The starting design was a 73-residue minibinder, and it sat against its target, a bacterial VWFA domain-containing protein, in two ways. Its long first helix lay across the surface, while its third strand paired with a target strand, backbone to backbone. All the structures and effects on binding I describe came from computational prediction, with nothing measured at the bench.

Here is the target sequence: METTDLLKKVRKIEIKTRGLSSQIFSGEYHSAFKGRGMAFSEVREYIPGDDIRAIDWNVTARLNHPYVKVFEEERELTVMLLVDISASGNFGTNKQFKRELITEVCAVLSFSAIQNNDKTGLILFSDKIEKFIPPQKGRSHILRIIRELIKFQPESKGTSLATGLQYLSNVIKKRSIAFIVSDFYDTSFTGTSTKSPFEEALKITSRKHDLVALKINDRRETELPDIGLVRVKNAESGREMIVDTSDATVRKNFKQQRQLHDLRLNTIFSRSGVDKTDLYTGENYIQPLMKLFKKREKR

And here is the starting binder: MTEEERRRELQERIELAAAVISRFLKAVLFFGVSEYFKDDDGTRIDLREFAKGPEVEIEPDEEALERLRRRRR

Structure prediction before any mutation:
């Protein structure tokens, strides 16, 4: 039973991210998503049984009849974390760093939401829906989310961004704030069509929910390292090819393809009206998140 | 640098190369880009067909090189 080691990891993340949330992110979250604090929206005539303490004495004096203040309660929001659990990849230390970044970011967002009396929920997906935790309030609920993000092992290694987005729209009917967390590499589409299922799902979901994209990156993965000749084998088909990583032209082509992928993604996000920010393993994720929140505050 | 440290650094470079190549193949799938490589016989491999499936194995391959050399003789 791994309970002791898991609990230590969850507690370490809780302490770090709750502190960041309470001191830094909770106020910026409030400004970005909830607006200014509650104010009364109207007055109405007093009715016997109303609380006398609610009387608006200024209006009452002007109109010579008792009136009461009617307040709108600050709106409770639902925050959904839509996490591509395949985004950490399968390879060594980078998998661990990406999982840690994803977990910390999701924890900061969850603690920021609960400090503003909002609900949080989780959808883990790969090329299928791996887990759904319905939105709830409470610290123990956030600790459950953190625990799943640390320990969860997906059944599938593929990725379908459209599947995740469509599931969110199907199971969450009330407009929510949704953070899609992924490296945004989809393996479910193999056609040559100009219509991407991801772009279509993104547009539909962004109309139903306030959707924000958090793109997970690793600086070390921007260039192909030179390790000589590499055999690449498709485990399912058994097909093999040889890649000469010592060839500078090959390395340049890999880099150019990554840059092209990023440009195509940015075009899709721009056309869909979805805000995106890039987060990097081993780097400060606070500044990019704060910049994103401030940008949204001005909307 | 110790021999253990050297082996660890090599393993990390191999894993990083695997991550970069795997992501490249995923990009071929994601945007439908048609790319070709050649196998040890010179036959073209359509990367979209090659990349289909959930898993691709990537490793440095002195053995594949040796097989290529033997076939060309």
């Amino acid at each position: 039973m791994e309970t002791t080691d898991l609990l230590k990891k969850v507690r370490k993340i809780e302490i770090k991210t709750r502190g960041l949330s309470s001191q830094i992110f909770s106020g910026e979250y409030h400004s970005a998503f909830k607006g200014r604090g509650m104010a009364f929206s109207e007055v109405r005539e007093y009715i016997p049984g109303d609380d006398i303490r609610a009387i608006d004495w200024n209006v009452t004096a002007r109109l010579n009849h008792p009136y009461v203040k009617v307040f709108e309660e600050e709106r409770e929001l639902t925050v959904m974390l839509l996490v591509d659990i395949s985004a950490s990849g399968n390879f060594g230390t980078n998998k661990q760093f990406k999982r840690e970044l994803i977990t910390e970011v999701c924890a900061v967002l969850s603690f920021s939401a609960i400090q503003n009396n909002d609900k949080t929920g989780l959808i883990l997906f790969s090329d299928k829906i791996e887990k759904f935790i319905p939105p709830q309030k409470g610290r123990s609920h956030i600790l459950r989310i953190i625990r799943e993000l640390i320990k969860f092992q997906p059944e599938s290694k593929g990725t379908s961004l459209a599947t995740g987005l469509q599931y969110l729209s199907n199971v969450i009917k009330k407009r929510s704030i949704a953070f899609i967390v992924s490296d945004f590499y989809d393996t479910s589409f193999t056609g040559t069509s100009t219509k991407s299922p991801f772009e279509e799902a993104l547009k539909i979901t962004s109309r139903k929910h306030d959707l924000v994209a958090l793109k997970i990156n690793d600086r070390r993965e921007t260039e192909l390292p030179d390790i000589g000749l590499v055999r690449v084998k498709n485990a399912e088909s058994g097909r093999e090819m040889i890649v000469d990583t010592s060839d500078a032209t090959v390395r340049k082509n890999f880099k150019q393809q990554r840059q092209l992928h990023d440009l195509r993604l940015n075009t899709i996000f721009s056309r869909s009206g979805v805000d995106k920010t890039d987060l990097y393993t081993g780097e400060n994720y606070i500044q990019p998140l704060m910049k994103l929140f401030k940008k949204r505050e001005k909307r | 640098m110790t021999e253990e440290e050297r082996r660890r650094e090599l393993q990390e470079r191999i894993e990083l190369a695997a991550a970069v190549i795997s992501r490249f193949l995923k990009a071929v799938l994601f945007f439908g880009v048609s790319e070709y490589f050649k196998d040890d016989d010179g036959t073209r491999i359509d990367l979209r067909e090659f990349a289909k499936g959930p898993e691709v194995e990537i490793e440095p391959d002195e053995e594949a090189l040796e097989r290529l050399r033997r076939r060309r003789r």

Along the first helix, binder I21 and F24 rested on target F254, and binder F30 and F31 gathered around target H261. Binder F37, I45, L47 and F50 covered target M241, and binder E57 and E59 made backbone hydrogen bonds to target K233 and R231. Each trial mutated the best binder so far, which I will call the parent.

Trial 1 was L29F+L68A, and this binder was predicted to hold the target more loosely than the parent. In the first helix, L29 had touched target T187, whereas the phenylalanine lay against target F189 and T190. Binder F30 lost target L161 and Y185, so the larger ring may have unsettled its neighbor. Position 68, in the third helix, had no steady contact either way, but I cannot separate the two mutations.

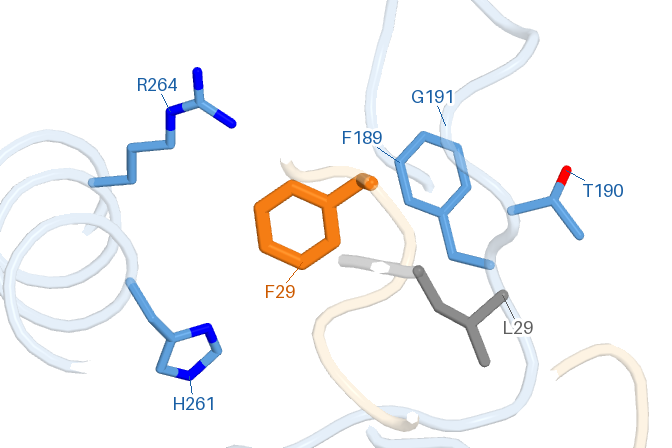
L29F near target F189, T190 and G191, with the old binder overlaid on the new pose, the old side chain gray, the new one orange and target residues blue. In every panel, a dashed line is a polar contact in that particular model; some don't hold up in repeat predictions, and the text doesn't count them.

In trial 2, predicted affinity after F30A+F50A stood far below the parent's. F30 had nestled among target L161, F184, Y185, F198 and H261. F50, in the second helix, had covered target V232, M241 and their neighbors. With both rings cut back to methyl groups, the model found no convincing placement for the binder. Presumably too much buried surface had gone, though the share of each ring remained unknown.

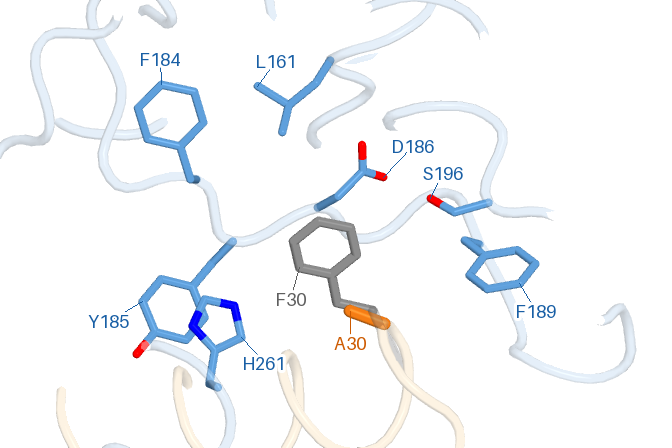
F30A with target residues including L161, F184, Y185 and H261.

After D61G, in trial 3, the modelled interface was plausibly as stable as before. This loop aspartate had formed a backbone hydrogen bond with target L229, which the glycine only grazed. Apparently neither that bond nor the acidic side chain was essential here.

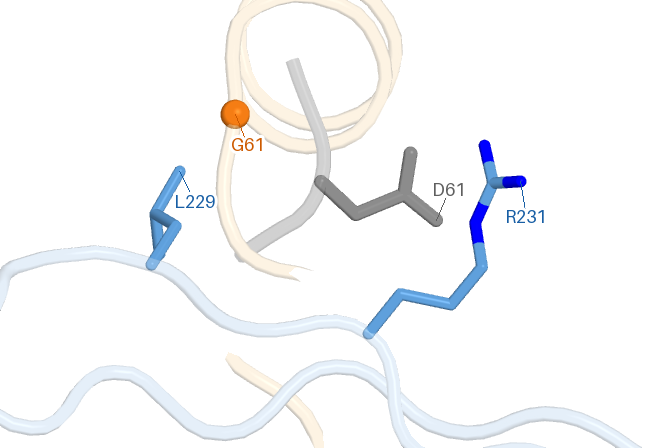
D61G beside target L229 and R231.

Trial 4 brought K26Y+A64Q, a probable impairment of binding in the model. K26, in the first helix, had lain against target Y185 and T187, and tyrosine kept only T187. In the third helix, Q64 reached target L229, where alanine had made no steady contact. Binder F30 again lost target L161 and Y185. A rigid ring may have fitted less well than flexible lysine, although the glutamine could also have contributed.

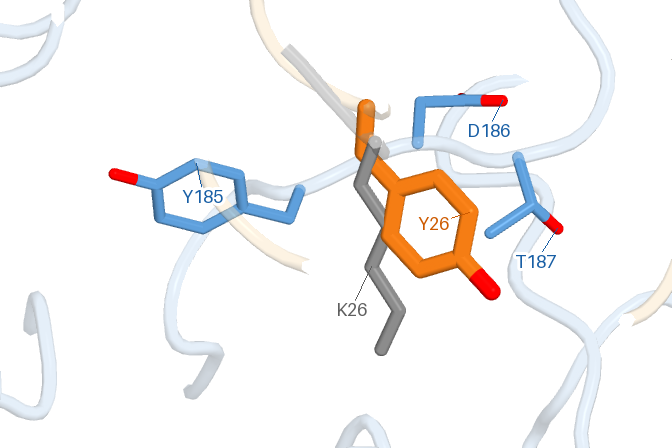
K26Y beside target Y185, D186 and T187.

When F31L was introduced in trial 5, predicted binding improved. At the end of the first helix, phenylalanine had contacted target H261, R264, L265 and I268, while leucine settled against L260, H261 and R264. Binder F24 and E35 both picked up target N253, and binder F30 reached target R264, although some contacts earlier in the helix disappeared. My reading is that a smaller hydrophobic group let the two helices sit together better. This became the parent.

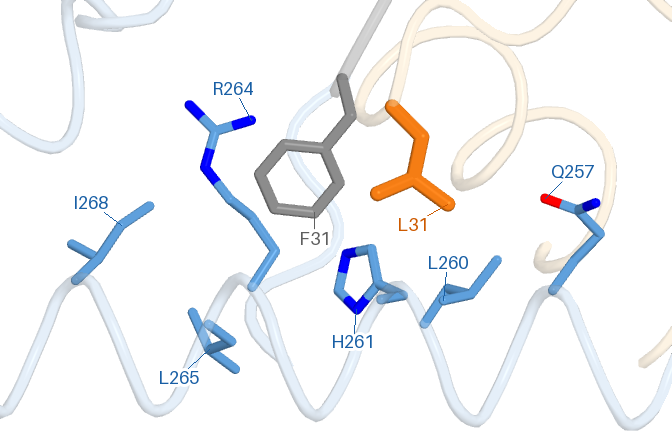
F31L among target L260, H261, R264, L265 and I268.

In the presence of L31D+G53R, in trial 6, modelled binding appeared diminished. D31 formed a hydrogen bond with target H261 and a salt bridge with target R264, but gave up the leucine's contact with target L260. Loop residue R53 leaned on target E236, which glycine had hardly reached. Those polar contacts may not have repaid the cost of stripping water from an aspartate, and replacing a flexible glycine could have hurt too.

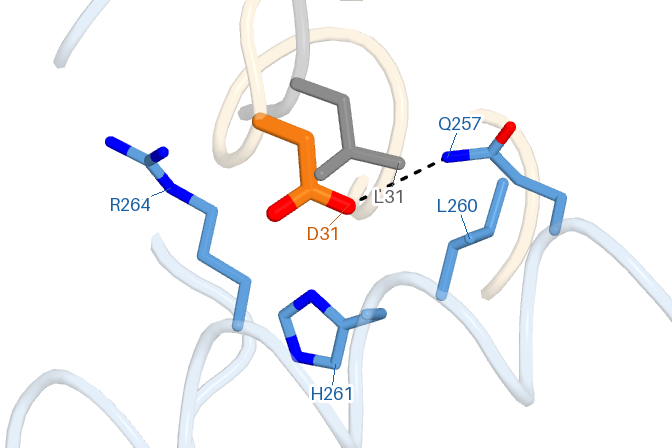
L31D facing target L260, H261 and R264.

With F24L+E57D, the binder in trial 7 was predicted to grip the target far more loosely. In the first helix, leucine retained target F254 and Q257 but lost N253. In the third strand, aspartate preserved the backbone hydrogen bond to target K233. That made the loss of the broad aromatic face at position 24 the likelier cause, although this pair did not isolate it.

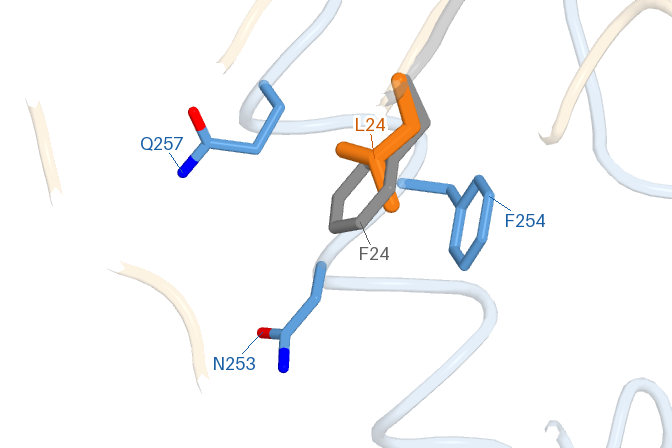
F24L against target N253, F254 and Q257.

In trial 8, computed affinity after L16I+I58L stood about level with the parent's. Position 16, in the first helix, still touched target R220, E221 and P225. Position 58, in the third strand, shifted from target V232 to V230. Both mutations preserved size and hydrophobicity, which may have mattered more than where the side chains branched.

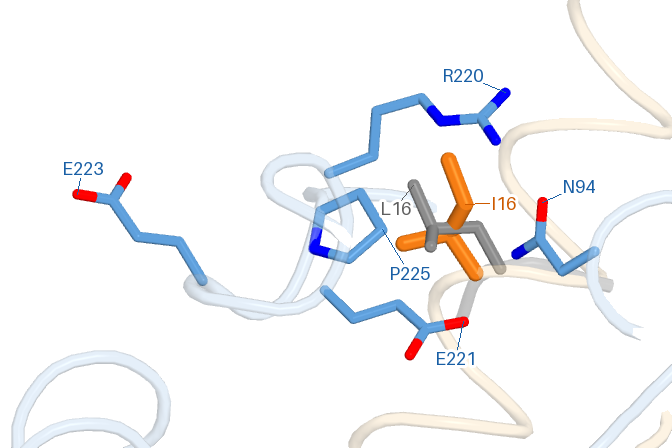
L16I near target R220, E221 and P225.

Trial 9 introduced P54K, and the predicted interface was plausibly just as stable. The loop proline had only brushed target K157 and G158. Lysine rested against G158 and made a salt bridge with target D127. A charge pair at the fringe often gains little over contact with water, which could explain the result.

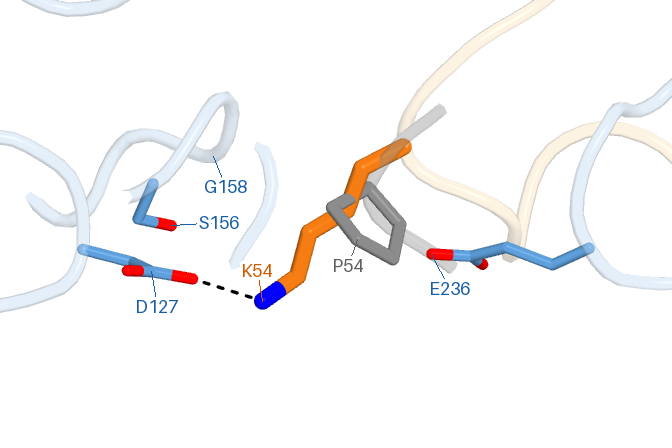
P54K near target D127 and G158.

For R23K+G32T, in trial 10, the prediction was a probable impairment. In the first helix, lysine kept the arginine's contact with target Y185 and its salt bridge to target E221. Just past that helix, threonine touched target F189, where glycine had skimmed target G191. Elsewhere, binder V20 lost target F254 and binder F24 lost target N253. Glycine can adopt backbone angles that threonine resists, so I suspected a strained turn, but neither mutation was tried alone.

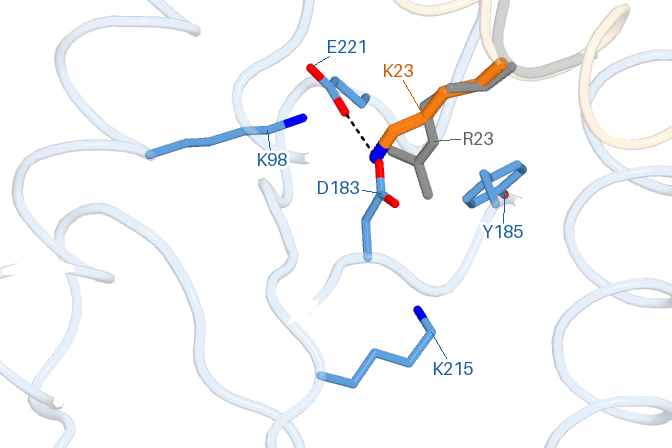
R23K among target K98, Y185, K215 and E221.

When I21F+E35Q went into the parent in trial 11, predicted binding was improved. I21, in the first helix, had touched target L224, V232 and F254. Phenylalanine kept the latter two and extended to target M241 and V243. In the loop, Q35 retained the hydrogen bond to target N253 and added one to target Q257. A better-filled hydrophobic pocket and a well-matched amide could each have helped, and both mutations were carried forward.

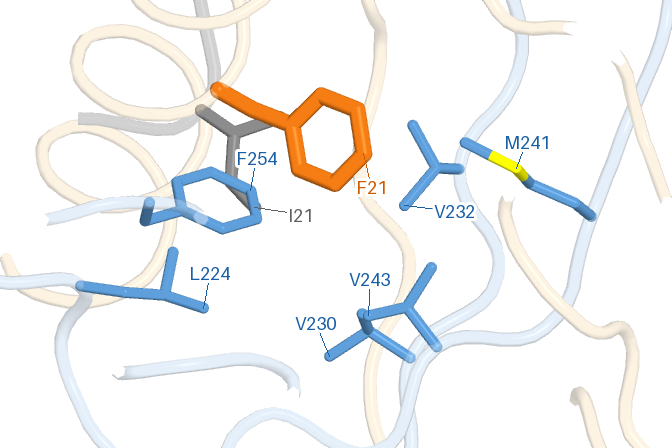
I21F surrounded by target L224, V230, V232, M241, V243 and F254.

In the presence of D40P, in trial 12, computed binding appeared unaffected. Proline lay against target I242, as the loop aspartate had. Binder Q35 lost its hydrogen bond to target N253, and binder D39 lost one to the backbone of target I242. Any benefit from a stiffer loop may have been offset, and the parent stayed.

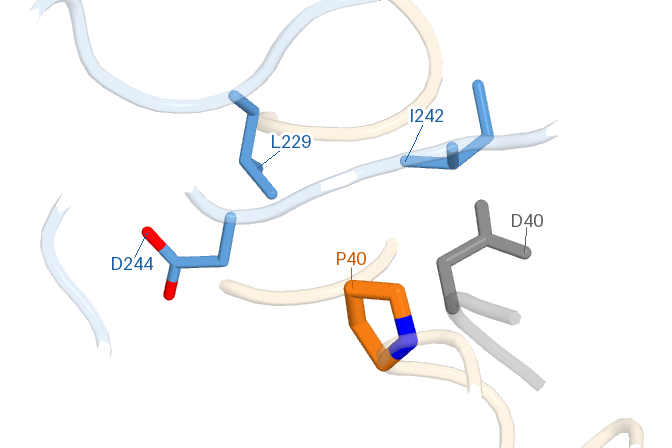
D40P near target L229, I242 and D244.

Trial 13, E57D+E59K, gave a binder predicted to hold the target much like the parent. Both third-strand positions kept their backbone hydrogen bonds, to target K233 and R231 respectively. The salt bridge from E59 to target R231 vanished, but binder D40 formed one instead. The strand pairing seemed to depend mainly on backbone, and the tolerance of E57D here strengthened my suspicion of F24L in trial 7.

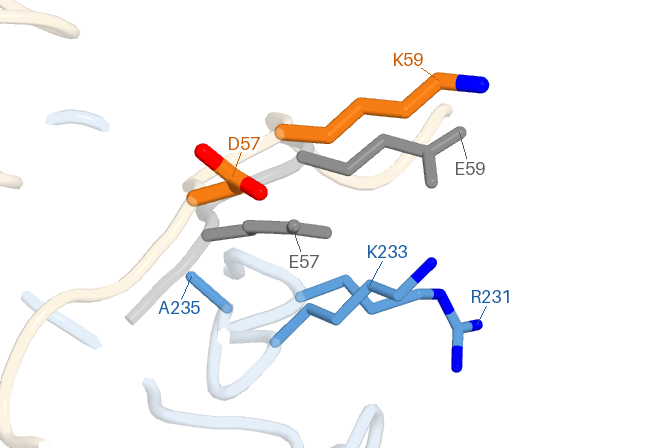
E57D+E59K alongside target R231, K233 and A235.

In trial 14, expected affinity after I45L stood below the parent's. Either side chain at this second-strand position touched target M241, but binder F21 lost that methionine, and other contacts along the first helix shifted. The contacts offered no clear explanation. Isoleucine's branch next to the backbone suits strands, so it may have supported the local packing better.

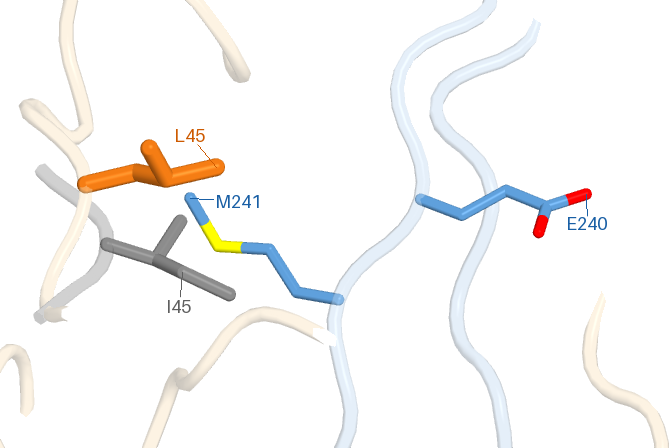
I45L beside target E240 and M241, with the old binder overlaid on the new pose.

After D40P+D61S, in trial 15, the modelled interface was plausibly more stable. P40 now touched target E240 as well as I242. S61 kept the backbone hydrogen bond to target L229 and also nestled against that residue. Binder K38 gained a backbone hydrogen bond with target I242, while binder D39 lost its own. Since D40P alone had made little difference, the serine probably mattered, by itself or together with proline. Both entered the parent.

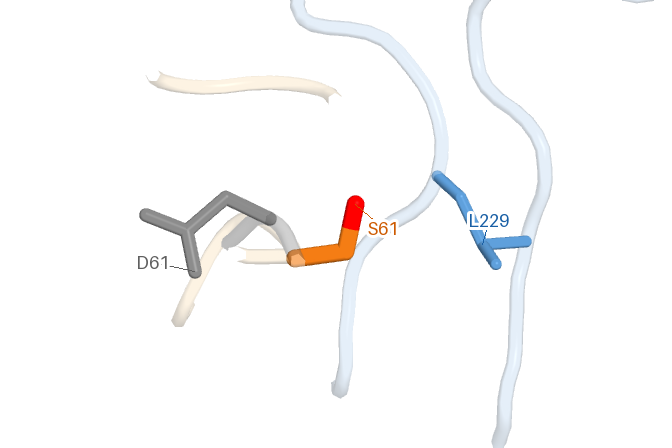
D61S next to target L229.

Trial 16 was R23L, a probable wash for predicted binding. Leucine still lay against target Y185 and E221, but gave up the arginine's hydrogen bond to the first and salt bridge to the second. It also removed a positive charge near target K215. Lost attraction and relieved repulsion may have roughly cancelled, and the arginine stayed.

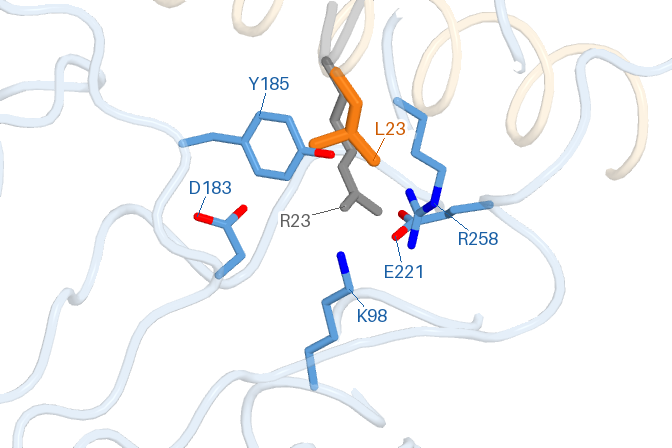
R23L near target K98, Y185 and E221.

The best design overall came from trial 15 and carried I21F+F31L+E35Q+D40P+D61S. It was predicted to bind far better than the starting design, with a confidently modelled interface.

Here is its sequence: MTEEERRRELQERIELAAAVFSRFLKAVLFLGVSQYFKDPDGTRIDLREFAKGPEVEIEPSEEALERLRRRRR

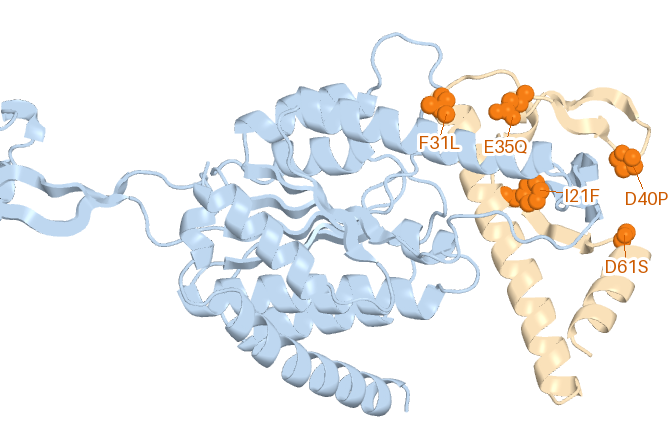
The whole final complex, with the target pale blue, the binder pale orange and side chains differing from the start as orange spheres.

So what did this target want from a binder? The predictions favored a hydrophobic face on the first helix, with aromatic rings at binder positions 21 and 24 around target F254 and the more compact leucine at 31 against target L260, H261 and R264. They favored keeping F30 and F50, at least as a pair, and isoleucine at 45 over target M241. Around that core, the preferred design had glutamine at 35 bonding to target N253 and Q257, proline at 40 together with serine at 61, and backbone pairing through 57 and 59.

The predictions argued against shrinking the aromatic anchors at 24, 30 and 50 and, more tentatively because other mutations came along, against rings at 26 or 29, aspartate at 31, or replacing the glycines at 32 and 53. Individual salt bridges at 23, 54 and 59 seemed to matter little, and the model appeared to care more about well-fitted hydrophobic side chains.